# Nanobody substitutions against a Luteibacter BrnT toxin

This site on the BrnT family toxin from Luteibacter posed a mixed chemical problem. Nonpolar side chains lay beside acidic ones and exposed backbone, so a binder had to cover greasy surface while satisfying the polar groups it buried. All structures and binding changes here were computed from predicted interfaces, not measured.

Target: MTGPRFEWDDEKARKNLSKHGITFTSAAEVFKDAWVLEEPDDRDYSEHRHIAIGVANRQTLFVVFTPRGESIRLISARKAARHEFTRYWNNRLLHA

Starting nanobody: QVQLVESGGGLVQPGGSLRLSCAASGFTSSLYAMAWFRQAPGKEREGVSWLKVLFGVTTYVDSVKDRFTISRHNANNTVYLQMNMLKPEDTAIYYCAALREFRTTIPRENYDYWGQGTQVTVSS

Numbering is sequential along each chain and follows no antibody scheme. A script chose the substitutions, and each mutant was built on and compared with the working design, the best up to that point.

## The CDR2 and CDR3 contacts

The binder with L54A and T105R was predicted to bind far less avidly than the working design. In CDR2, L54 had packed against target P4 and shared a backbone hydrogen bond with G3, while T105 in CDR3 only grazed target A34. The mutant had no reliable pose. Lost leucine packing or arginine's bulk could have been responsible.

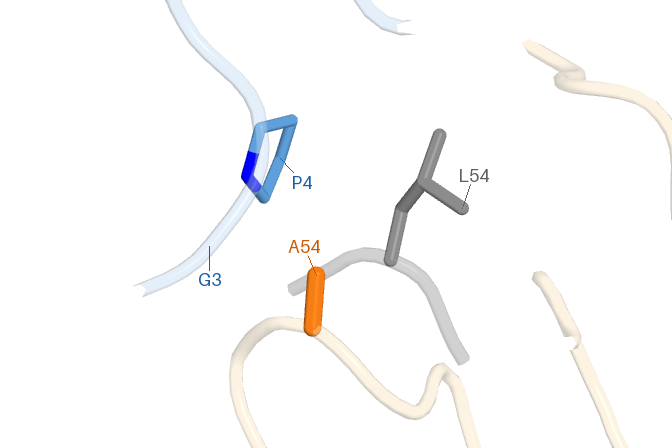
L54A near target G3 and P4, with the old side chain gray, the new one orange and target residues blue. Dashes in these pictures mark polar contacts in a single prediction; the text goes by what most predictions agree on, which may be fewer bonds.

Predicted binding strength for R103Y was far lower than for the working design. Binder R103 had only brushed target E38, yet the tyrosine mutant could not be placed with confidence. So light a contact did not explain the drop, although a positive charge may have suited this acidic neighborhood.

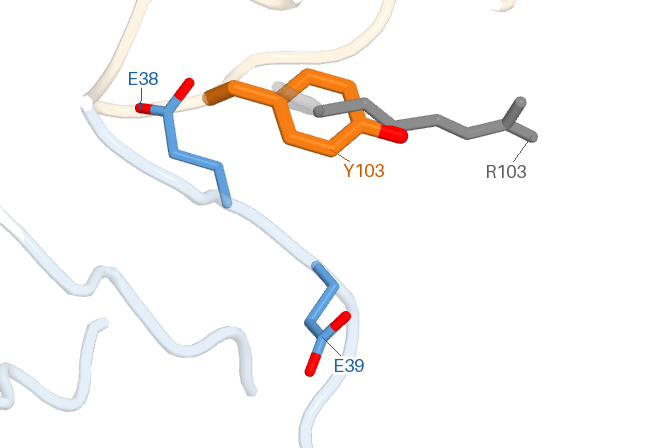
R103Y overlaid on the earlier pose, near target E38 and E39.

The I106T and P107F mutant engaged the target far less strongly than the working design in the model, with no dependable pose. Binder I106 had rested against target W35 and H95, while P107 had no lasting contact. Threonine offered those rings less nonpolar surface, but replacing proline could also have reshaped CDR3.

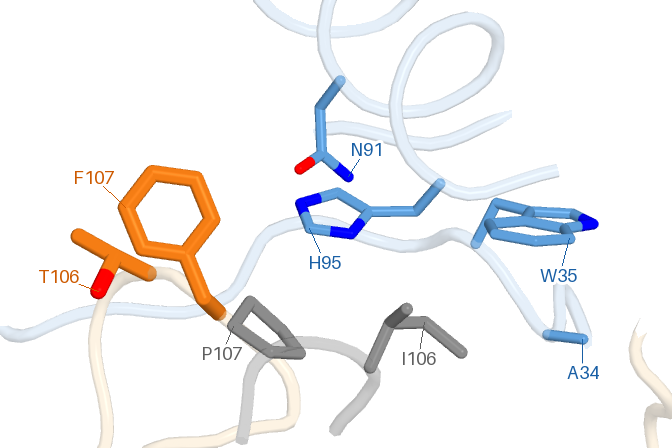
I106T and P107F overlaid on the earlier pose, near target A34, W35, N91 and H95.

For K52R, predicted binding was higher. In CDR2, K52 had hydrogen-bonded to the backbone of target F31. Arginine kept that bond, reached the backbone of D33 and formed a salt bridge with E38. Its broad guanidinium group probably served several acceptors better than lysine's amine could. This mutant became the working design.

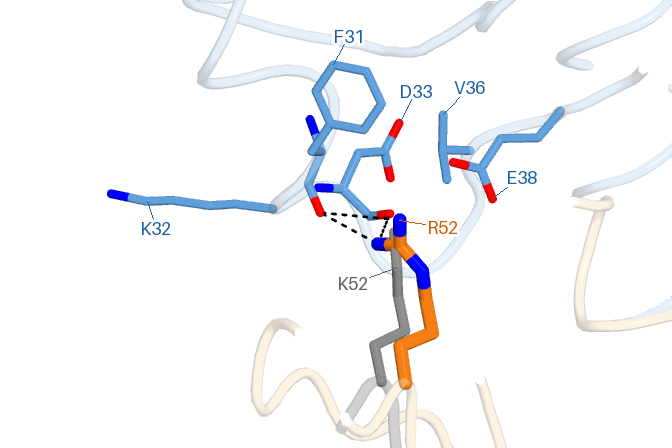
K52R among target F31, K32, D33, V36 and E38.

Combining R52K with I106G seemed to hurt predicted binding badly, and no reliable pose emerged. The pair withdrew the binder arginine that reached target F31, D33 and E38, along with the side chain covering W35 and H95. The reversion presumably cost something, but the starting design had held a pose with lysine, which cast suspicion on the glycine.

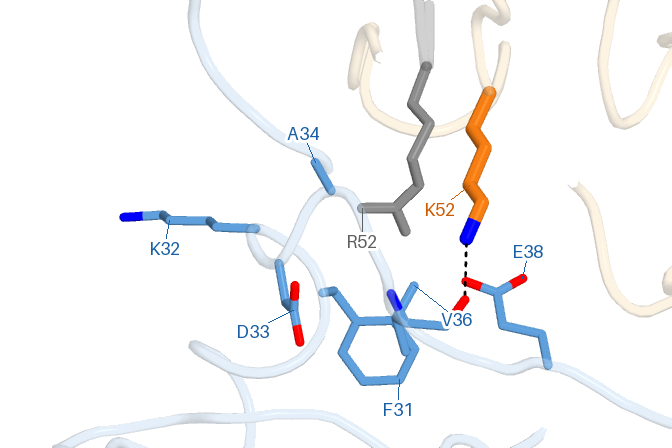
R52K beside target F31, K32, D33, A34, V36 and E38.

## The target strands and the binder's periphery

With F102Y and T104R, the binder was expected to bind far less avidly than the working design. Binder F102 had lain against target H50, F65, P67 and I72. T104 had packed on L37 and hydrogen-bonded to the E38 backbone. The mutant's pose was uncertain. A long arginine might not have fitted so close to the strand, but this pair could not separate the two effects.

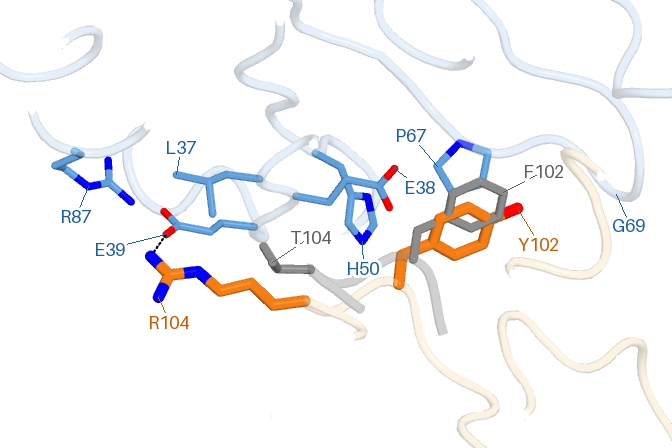
F102Y and T104R near target L37, E38, E39, H50, P67, G69 and R87.

Modelled binding strength for Y32G with T58R fell far below that of the working design. Y32 in CDR1 had both packed against and hydrogen-bonded to target E38, whereas T58 in CDR2 scarcely met A34. No trustworthy pose remained. Glycine removed a partner for the carboxylate and may have loosened the loop, though the arginine could have contributed.

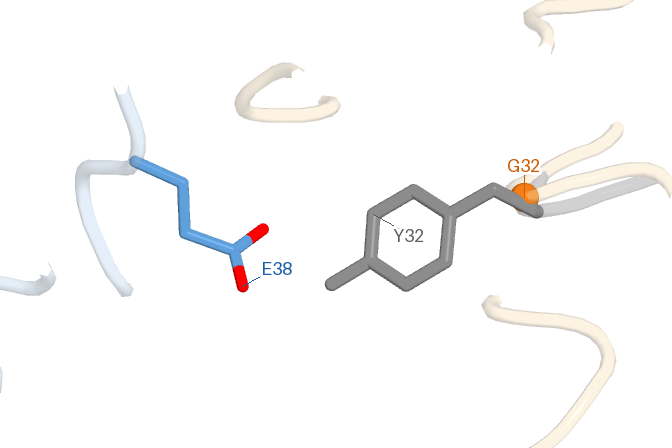
Y32G overlaid on the earlier pose, beside target E38.

The W50F and P107L mutant was predicted to engage the target more strongly than the working design. Binder position 50 made no sustained contact with either ring, and leucine at 107 only skimmed target N91 and H95, as proline had. The contacts therefore did not explain the gain. Both substitutions were carried forward.

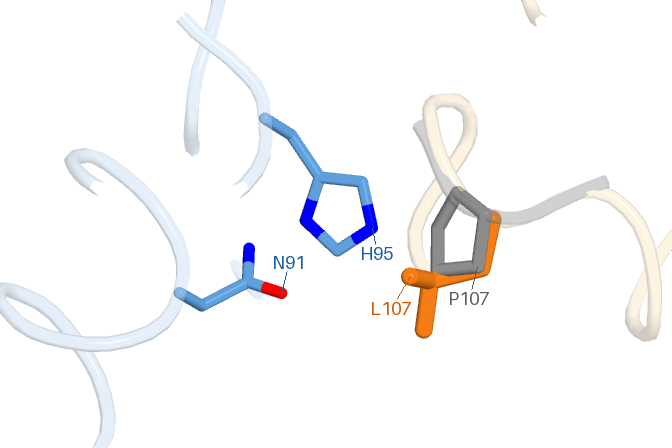
P107L near target N91 and H95.

For I106P, computed binding was far lower. Proline still lay against target W35 and H95, but binder V57 lost its packing on K32. Touching those rings was evidently insufficient. Proline's shorter reach or constrained backbone may have changed how the nanobody sat.

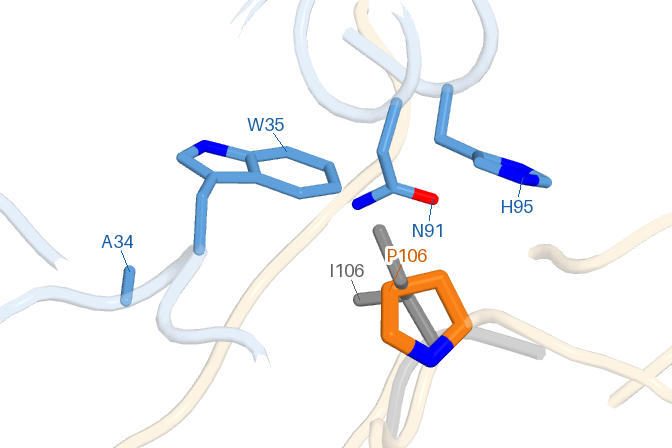
I106P beside target A34, W35, N91 and H95.

## The nonpolar patches beside target E38

F102R seemed to hurt severely in the prediction, leaving no credible pose. The binder's phenylalanine had covered target F65, P67 and I72. In this background, a flexible, charged side chain was apparently a poor replacement for the ring.

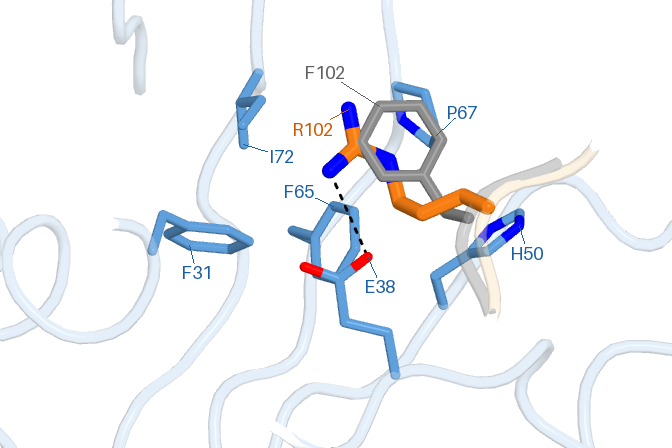
F102R among target F31, E38, H50, F65, P67 and I72.

The binder carrying V57D and R103K was predicted to bind far less avidly than the working design. V57 had packed against target K32 and A34, which aspartate hardly reached. Lysine at 103 grazed E38 and P40 just as arginine had. Elsewhere, binder R52 lost its bonds to D33 and E38, and F55 left target I72. The contacts suggested that a carboxylate at 57 unsettled CDR2, although it was not tested alone.

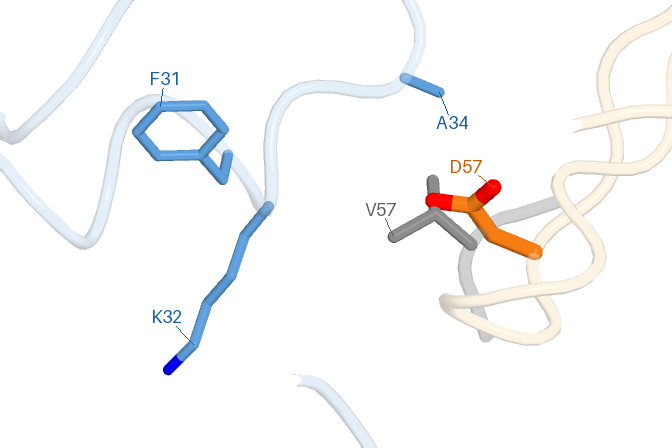
V57D near target F31, K32 and A34.

Binding strength for F55V appeared lower than for the working design in the model. Binder F55 had spanned target P4, F31 and I72, but valine reached only P4, and the salt bridge from binder R52 to E38 disappeared. The smaller side chain probably left this patch uncovered with nothing in compensation.

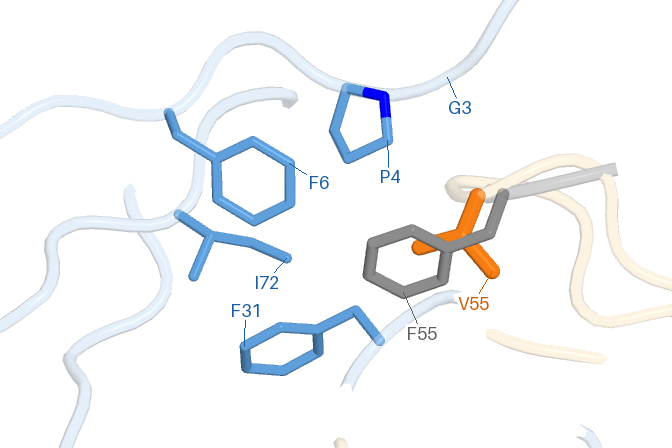
F55V beside target G3, P4, F6, F31 and I72.

The F102Y mutant was predicted to engage the target about as strongly as the working design, and was not kept. Tyrosine preserved packing on target F65, P67 and I72 and also touched H50. This tolerance for a hydroxyl pointed to T104R as the likelier problem in the earlier pair.

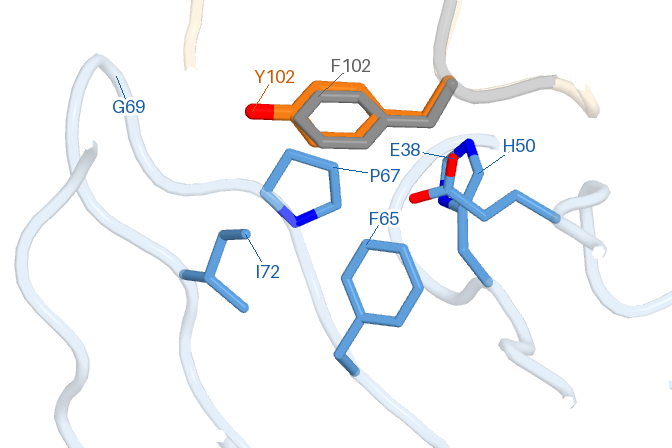
F102Y among target E38, H50, F65, P67, G69 and I72.

For I106K, predicted binding was much lower, with no settled pose. Lysine put a flexible, charged chain where the binder's isoleucine had fitted against target W35 and H95. Together with the proline result, this suggested that both shape and nonpolar character mattered there.

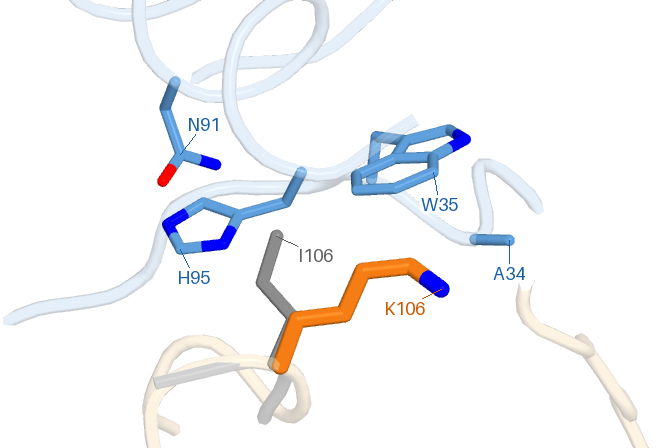
I106K near target A34, W35, N91 and H95.

Pairing F55E with F102R seemed to help predicted binding. Binder E55 kept the contact with target P4, gave up F31 and I72, and sat near the like charge of E38. R102 left I72 but packed along F65, P67 and E38, forming a salt bridge with the last. Binder L54, V61 and R103 gained packing on target E70, A96 and P40 respectively, while Y32 stopped packing on E38.

Since F102R alone had fared so poorly, its effect appeared to depend on position 55. Glutamate may have made room for the arginine or balanced its charge, but F55E was never tried alone. The pair entered the working design.

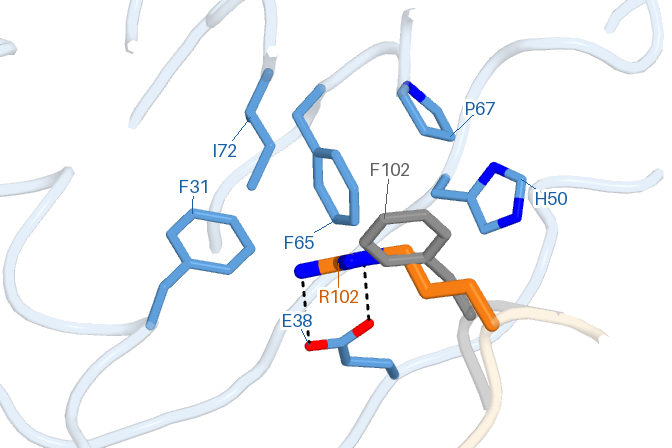
F102R in the double mutant, among target F31, E38, H50, F65, P67 and I72.

## CDR3 along the target strand and helix

With R102F and I106G, the binder was expected to bind far less avidly than the working design, and its pose was unresolved. Phenylalanine could not replace binder R102's salt bridge to target E38, and it may have left the charge of binder E55 unbalanced. Glycine also removed the cover for target W35 and H95. Either substitution could have explained the loss.

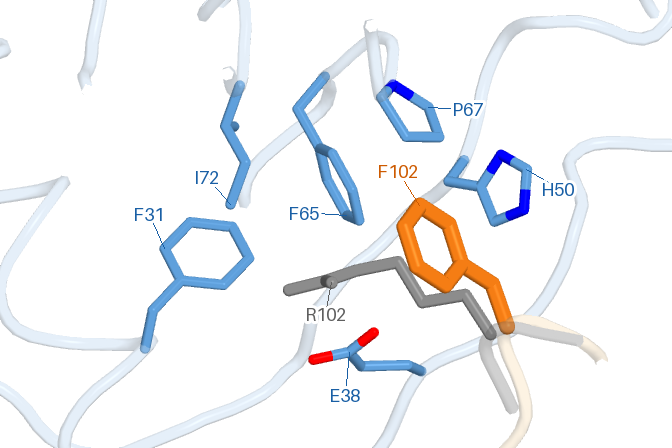
R102F overlaid on the earlier pose, near target F31, E38, H50, F65, P67 and I72.

Computed binding strength for T104V was far below that of the working design. Valine still packed on target L37, but the hydrogen bonds to the E38 backbone vanished, including the one between main chains. Binder T59 and R103 lost packing on target A34 and P40, although Y32 regained it on E38. Because valine nearly matches threonine in shape, the hydroxyl was probably what held CDR3 against the strand.

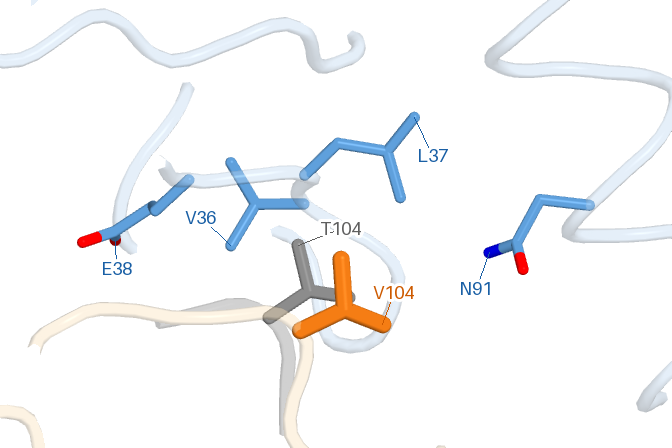
T104V beside target V36, L37, E38 and N91.

The L107I mutant engaged the target less strongly than the working design in the prediction. Binder L107 by then packed against target H95, whereas isoleucine made no consistent contact. Binder V61 and R102 also lost packing on target A96 and E38. Branching nearer the backbone may have shortened the reach and shifted the loop.

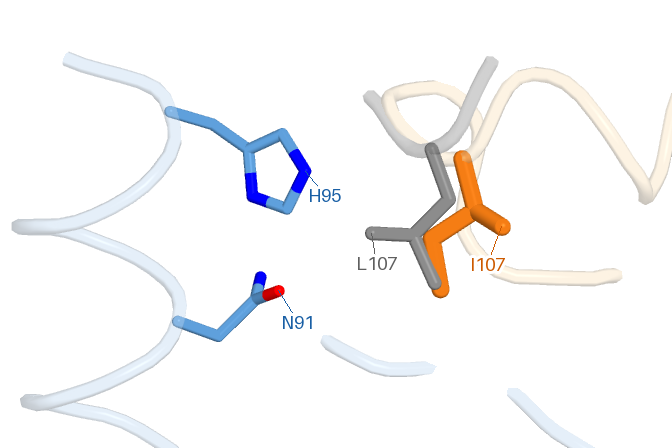
L107I near target N91 and H95.

## The complete interface

The best design carried W50F, K52R, F55E, F102R and P107L. It had a confidently modelled interface and was predicted to bind far better than the starting nanobody.

Final nanobody: QVQLVESGGGLVQPGGSLRLSCAASGFTSSLYAMAWFRQAPGKEREGVSFLRVLEGVTTYVDSVKDRFTISRHNANNTVYLQMNMLKPEDTAIYYCAALRERRTTILRENYDYWGQGTQVTVSS

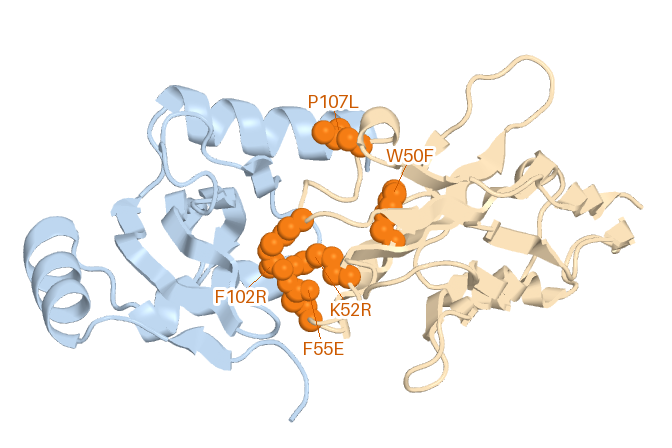
The final complex, with the target pale blue, the binder pale orange and side chains that differ from the start as orange spheres.

The predictions favored a binder that supplied polar partners around target E38: threonine at 104 for its backbone, and Y32 and R102 for its side chain. Arginine was preferred at binder 52, where it bonded to the backbone of target F31 and D33, though its earlier salt bridge was absent from the final model. Binder 55 and 102 were best treated as a unit. Phenylalanine at 55 suited an aromatic residue at 102, but glutamate with arginine did better.

Around that center, the predictions favored nonpolar packing from binder I106 on target W35 and H95, and from L107 on H95. Binder L54 on target P4 and V57 on K32 and A34 also looked worth keeping, on the weaker evidence of double mutants. The substitutions to avoid were proline or lysine at 106, valine at 104 or 55, tyrosine at 103, isoleucine at 107, and arginine at 102 while F55 remained.